An antibody Fv against an Actinomycetes lipoyl-binding domain

The surface this antibody covers is a patch of beta strands rich in glutamates, with valine and leucine side chains lying among the charges and loops along its edges. It belongs to a lipoyl-binding domain-containing protein from Actinomycetes. The structures and binding outcomes described here all come from prediction, and none has been measured.

Target sequence: MADFVIRIPRVSVAVSEAELVELLVESGQHVEEGTPIYVVATEKAEQEVEAGASGTVQWTAAAGGTYDIGVQIGVITS

Starting design: VH: QVQLVQSGAEVKKPGASVKVSCKASGYTSNRYVMHWVRQAPGQGLEWMGRIYPSTNATKYAPRLQDRVTMTRDTSTSTVYMELSSLRSEDTAVYYCARRDLIQLDKEYWGQGTTVTVSS VL: DVVMTQSPLSLPVTLGQPASISCKSSQSLLTTFGINMLNWFQQRPGQSPRRLIYEASKRSSGVPDRFSGSGSGTDFTLKISRVEAEDVGVYYCMQTLEFPYTFGQGTRLEIK

A model of the two together, with the target as the first chain:
């Protein structure tokens, strides 16, 4: 149906990458928009990131890696 | 319910290292962050750092970064904090604090481990 | 580092009366998502700390509703509507916006 692409967000203007510290939901799990679904960290801060849409989450990246801002790490399909 | 049990009190000489353990019982979730916080006698609280045991991601307070290491053993549900090159000002009670990443209103603290650094 | 300043540092209170503790940060604690990364902890005599409030106003599990947090940006308040004997201890605010996380100096609450 409709896809919402999950991308590493810009946490700070000074950095070009972030660590994907933790995935809070499993692939195949249904989430509502606004549900925290992963944690990212930079040198200065960390942040729980919420689902941008309701639907089923499928991850394409693993926790523990470092990724450039804007890289796709999953998708939410409705 | 969930209980965090820390290793016993330590007396150390300057220049030594200490490794404090923090073990969870009655709990199976691996979606949590472990913080370490210390409190010098008569003083307030100081954040030392945190570890995500599932990914082994660590972050340390900058003033301790050269001397602190946090590790985990997932098979025993245990997290460790090691502080090296000990000084008298490292004398404190060291706490581990576990925060659930799914139920953010849930948090557990260890009983504290007293570390005394004296000659 | 973000500096957290509490007042008062000593707070004698009569049983059953309200108490109020102020916490000010050296910079705004609001995230880009509009969440204030301000926490309140209680440490009873001889015990480990306990989180009372997270995200400025949300109570942790098991915390009585006589505790409430408010404020935004740089100015935050913890209120106890009716102080009970078990509330004796030291109260700390803590910011979790930026590393290193930092605590206020503490406010000692005592029954007079």

Binder residues carry H: or L: for the heavy or light chain, and target residues have no prefix. Numbering is sequential along each chain and follows no antibody scheme.

In the starting model, E46 forms a salt bridge with H:R50 and hydrogen bonds with H:Y52 and L:Y101. On the heavy-chain side, H:R31 and H:S54 engage E22. On the light-chain side, L:F99 lies along K44, A45 and E46, and L:F33 rests against Q47. Each step is made from, and compared with, the working design, meaning the best variant so far.

Step 1 is H:R50K + L:Y101M, and predicted affinity decreases sharply. Both original side chains bond to E46, and with them replaced the model cannot place the antibody reliably. Lysine keeps the charge but lacks arginine's broad hydrogen-bonding group, while methionine has no hydroxyl. A poorer fit around E46 is plausible, though neither edit can be blamed alone.

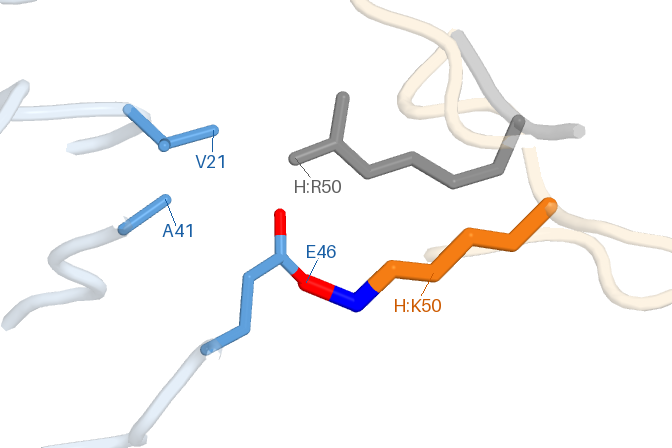
H:R50K is shown with V21, A41 and E46, the old side chain in gray, the new one in orange and the target residues in blue. The close-ups each come from a single predicted structure, whose polar contacts are dashed; some don't hold up in repeat predictions, and the text doesn't count them.

Step 2, L:Y101Q, leaves predicted affinity about the same and is not kept. Glutamine at this CDR-L3 position only grazes E46, where tyrosine makes a hydrogen bond. That bond therefore seems dispensable, at least with a polar replacement and the other partners of E46 intact.

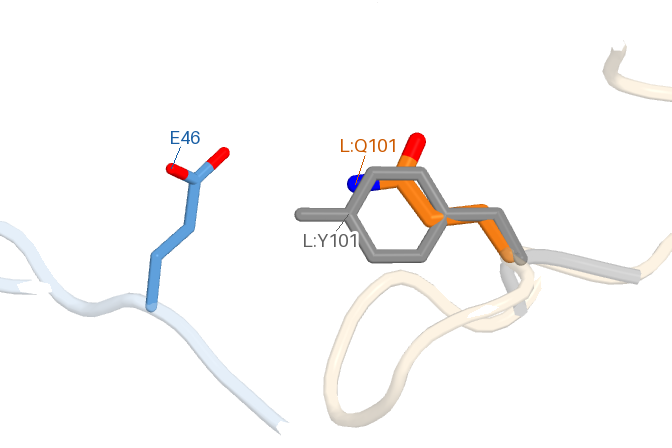
L:Y101Q is shown beside target residue E46.

In step 3, H:R31K + H:A57N outperforms the working design in silico. The CDR-H1 lysine keeps the salt bridge to E22 and the hydrogen bond to the L23 backbone, gives up E26 and leans on L24. In CDR-H2, alanine hardly reaches the target, whereas asparagine hydrogen-bonds to E19 and sits against V21. Nearby, H:T55 gains a hydrogen bond to E22 and H:L101 meets E48. The added reach to E19 is an attractive explanation, but the edits are not separated. Both are carried forward.

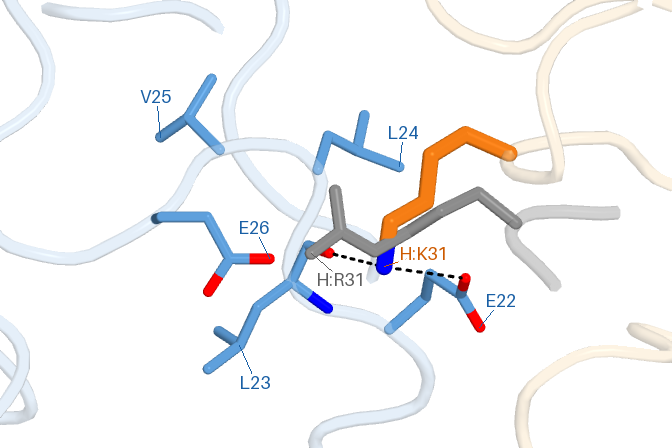
H:R31K is shown with the target stretch from E22 to E26.

Step 4, H:I102M + L:T31Y + L:Y101L, is less likely to bind, by the model, and is dropped. Methionine touches L24 as isoleucine does, and the new CDR-L1 tyrosine adds hydrogen bonds to Q47 and the V11 backbone. However, leucine loses the bond to E46, L:T32 releases the R10 backbone, and L:F33 leaves P9 and Q47. The bulky tyrosine may make its contacts at its neighbours' expense.

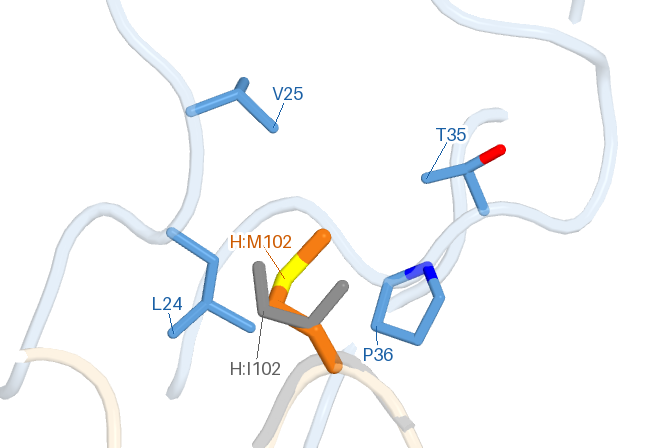
H:I102M is shown near L24, V25, T35 and P36.

With H:T55V + L:T32G in step 5, predicted affinity holds roughly level, and the working design stays. Valine trades threonine's hydrogen bonds to E22 and the V21 backbone for simple contact with E22, while glycine loses the bond to the R10 backbone. Either these bonds contribute little or the edits offset each other.

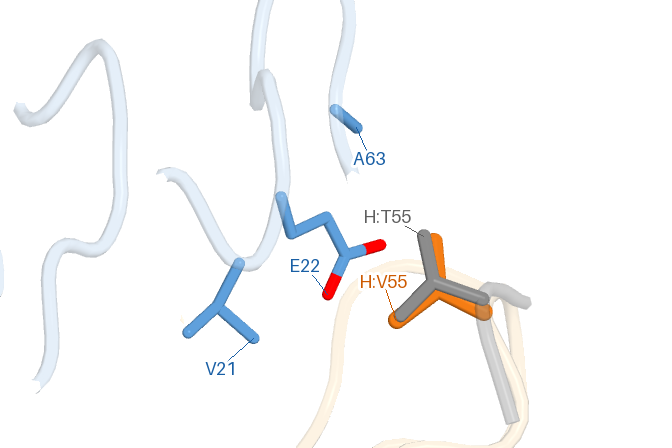
H:T55V is shown with V21, E22 and A63.

Step 6 makes L:I35K, and predicted affinity increases. The CDR-L1 isoleucine only brushes Q47, but lysine reaches E50 and forms a salt bridge. Since this edit stands alone, the gain is its own, probably because a long, positive side chain pairs with a carboxylate that isoleucine cannot use. It joins the working design.

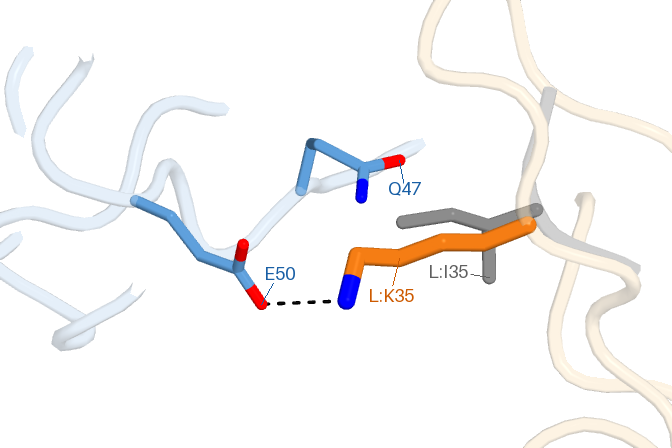
L:I35K is shown with Q47 and E50.

Step 7, H:Y52N + L:F33T + L:F99R, underperforms badly in silico and is discarded. In the working design, H:Y52 covers V21, E22 and V39 and bonds to E46, L:F33 lies against P9, Q47 and V49, and L:F99 spans K44 to E46 with a main-chain hydrogen bond to K44. Without these rings, no dependable binding arrangement emerges. Their broad surfaces seem to matter collectively, though their individual shares are unknown.

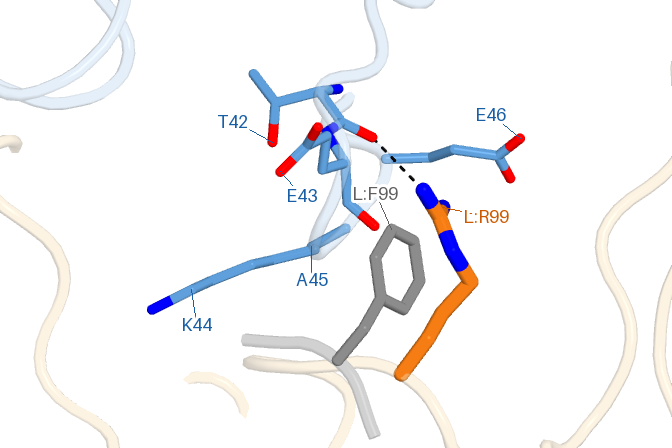
L:F99R is shown along target residues T42 to E46.

Step 8, L:L97Y, is about as likely to bind as the working design, by the model, and is not adopted. Leucine skims K44 and A45, and tyrosine skims only A45. H:L104 settles against E48 elsewhere, but the larger CDR-L3 side chain itself finds little to hold.

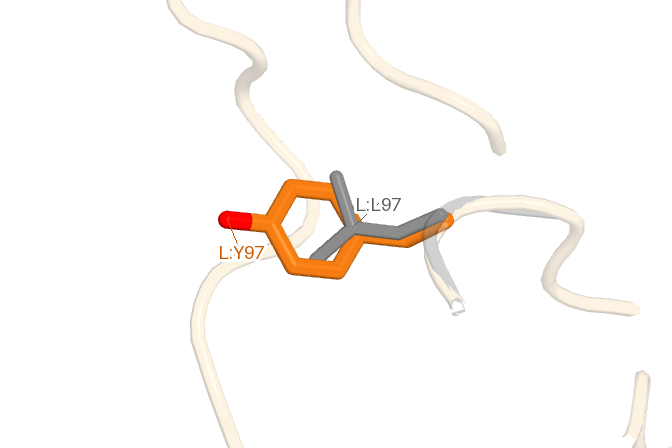
L:L97Y is shown with no target residue close enough to be drawn.

For step 9, H:T55V + H:L104I + L:T31N, predicted affinity increases. Asparagine turns a marginal contact with Q47 into a hydrogen bond, a natural pairing of amides, and its neighbour L:T32 gains a bond to the V11 backbone. Valine exchanges threonine's hydrogen bonds for packing against V21 and E22, while the CDR-H3 isoleucine remains peripheral. Since H:T55V brings no net gain in step 5, better seating of CDR-L1 is a reasonable but unproven explanation. All three edits are kept.

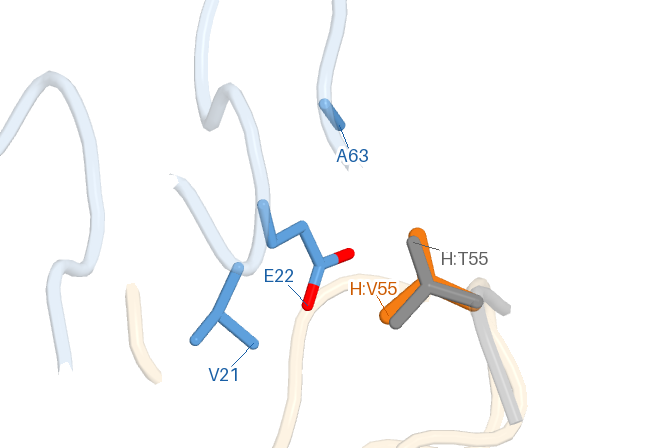
H:T55V is shown beside V21, E22 and A63.

Step 10, H:K31H + H:K59Y + L:T32Q, performs on a par with the working design in silico and is set aside. Histidine replaces the E22 salt bridge with a hydrogen bond and stays against L24, though the bond to L23 goes. Tyrosine, like the lysine before it, hardly reaches E43, and glutamine loses the backbone bonds to R10 and V11. A polar partner for E22 may be enough at H:31, even without a full charge.

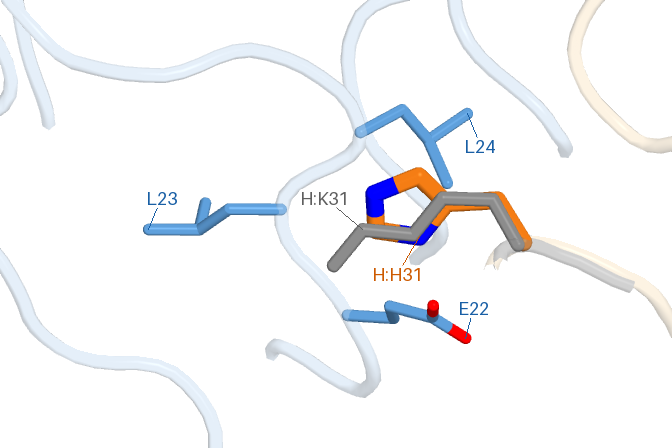
H:K31H is shown with E22, L23 and L24.

Step 11 brings H:I102L + L:T32F, with little change in predicted affinity, and neither is retained. Leucine makes firmer contact with L24. Phenylalanine gives up threonine's backbone hydrogen bonds and spreads across the loop from R10 to V13, while L:F33 picks up V11. The added packing may simply repay the lost bonds.

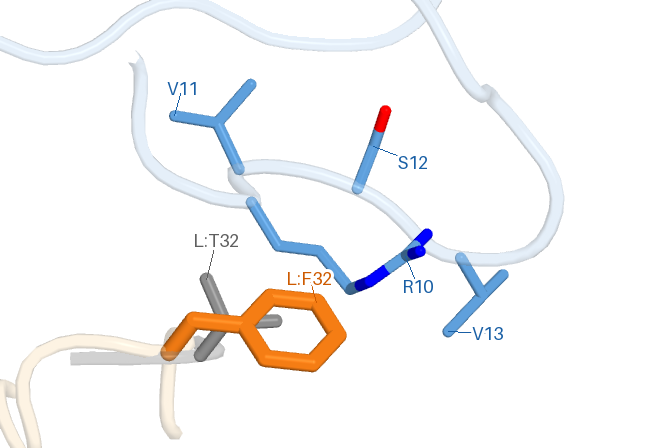
L:T32F is shown with R10, V11, S12 and V13.

Step 12, H:K31I + L:F33V, is far less likely to bind, by the model, and is rejected. Isoleucine cannot pair with E22 and loses lysine's hold on L23 and L24 too. Valine, much shorter than phenylalanine, leaves P9 and V49 and scarcely meets Q47. H:V55 comes off V21 and E22, and H:L101 off E48. New contacts from H:Y32 and L:T32 evidently do not compensate for what looks like loosening on both chains.

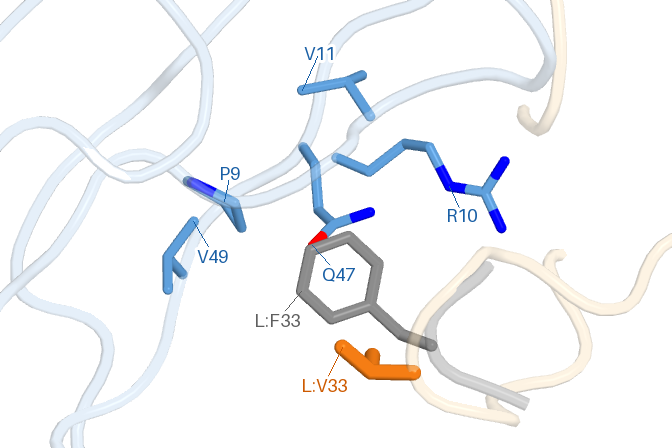
L:F33V is shown among P9, R10, V11, Q47 and V49.

In step 13, H:K106F + L:T32F + L:L97F roughly matches the working design in silico and does not replace it. H:106 has no lasting contact with either side chain, and L:97 stays at the fringe of K44 and A45. L:F32 again swaps backbone bonds for contact along R10 to V13. Extra rings at these margins appear to buy little.

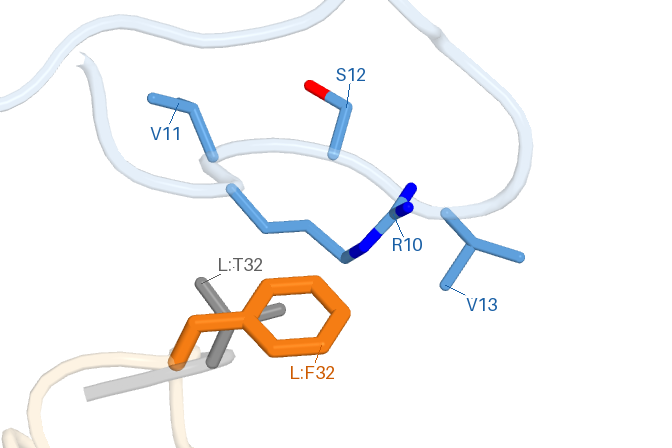
L:T32F is shown against the loop from R10 to V13.

Step 14, H:V55T + L:T32F + L:L97F, leaves predicted affinity essentially unchanged, so the working design stands. The light-chain edits behave as in step 13, and threonine recovers its hydrogen bond to the V21 backbone while still touching E22. This suggests that H:55 accepts either small branched side chain, and that valine is not the main source of the gain in step 9.

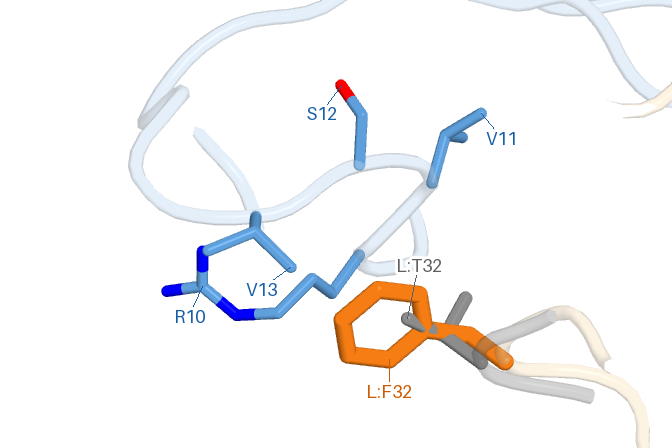
L:T32F is shown alongside R10, V11, S12 and V13.

With step 15, H:Y52D + H:L101G, predicted affinity decreases steeply, and the pair is dropped. Aspartate loses tyrosine's contacts with V39 and E46 and only grazes V21, while glycine removes the side chain lying over L24 and E48. The antibody shifts, bringing H:V33 onto E22 but breaking the bonds that H:K31 and H:S54 make there. Lost bulk and a negative charge facing an acidic surface are both plausible causes.

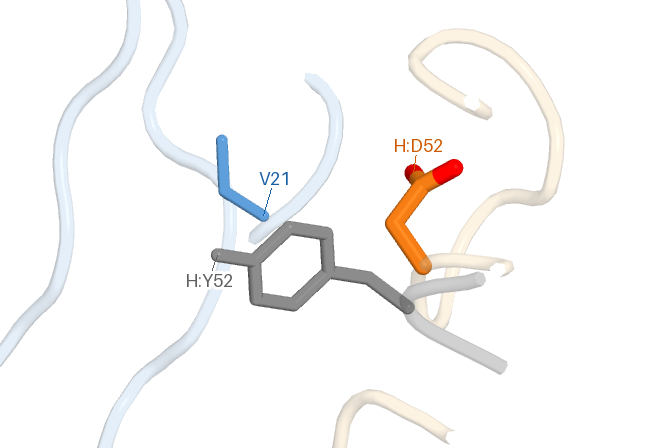
H:Y52D is shown near V21, with the old binder laid onto the new pose.

Step 16, H:N57G + H:L101P, underperforms by a wide margin in silico and is not kept. Glycine abandons E19 and V21. Proline loses E48, makes only glancing contact with L24 and P36, and may also distort CDR-H3. Elsewhere, H:V55 leaves V21 and L:Y101 loses its bond to E46, and gains such as a salt bridge from H:K31 to E26 do not rescue the design. As in step 15, H:L101 is implicated but not isolated.

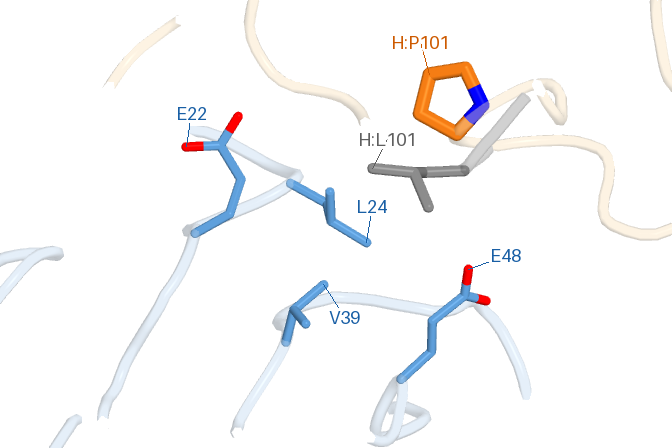
H:L101P is shown with E22, L24, V39 and E48.

Step 17, H:N57I + L:Y101M, is less likely to bind, by the model, and the working design stays. Isoleucine still touches E19 and V21, but its side chain cannot hydrogen-bond, and methionine hardly reaches E46. L:T32 loses its bond to V11 as H:K59 gains one to the E43 backbone. Given the tolerance of L:Y101Q, the cost may lie in losing the E19 bond, in placing nonpolar groups beside carboxylates, or in both.

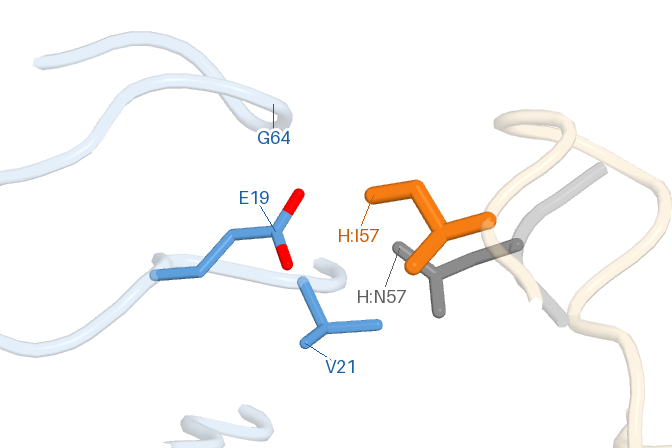
H:N57I is shown with E19, V21 and G64.

The best design overall is the one from step 9, which far outperforms the start in silico and has a confidently predicted interface. It carries H:R31K + H:T55V + H:A57N + H:L104I + L:T31N + L:I35K.

Final design: VH: QVQLVQSGAEVKKPGASVKVSCKASGYTSNKYVMHWVRQAPGQGLEWMGRIYPSVNNTKYAPRLQDRVTMTRDTSTSTVYMELSSLRSEDTAVYYCARRDLIQIDKEYWGQGTTVTVSS VL: DVVMTQSPLSLPVTLGQPASISCKSSQSLLNTFGKNMLNWFQQRPGQSPRRLIYEASKRSSGVPDRFSGSGSGTDFTLKISRVEAEDVGVYYCMQTLEFPYTFGQGTRLEIK

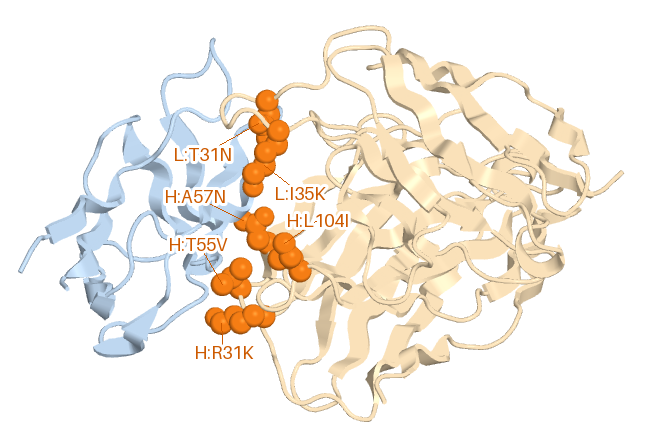
The whole final complex is shown with the target in pale blue, the binder in pale orange and the side chains that differ from the start as orange spheres.

The predictions favor a binder that meets this target's glutamates with positive charges or hydrogen-bond donors: H:R50 and H:Y52 at E46, H:K31 and H:S54 at E22, H:N57 at E19, H:R99 at E48 and L:K35 at E50. Of these, only L:K35 has its benefit isolated by a single edit. A small amide at L:31 suits Q47, and L:E98 answers the positive charge of K44.

Between the charges, the predictions favor substantial packing, with aromatic rings at H:52 over V21 and V39, at L:33 over P9 and V49, and at L:99 along K44 to E46, plus leucine at H:101 across L24 and E48. There is more freedom at L:32 and L:97, and H:55 takes threonine or valine. The changes to avoid, all judged from combined edits, are replacing those rings or that leucine, disturbing H:R50, putting an acid at H:52, and placing aliphatic side chains at H:31, H:57 or L:101, where the target presents a carboxylate.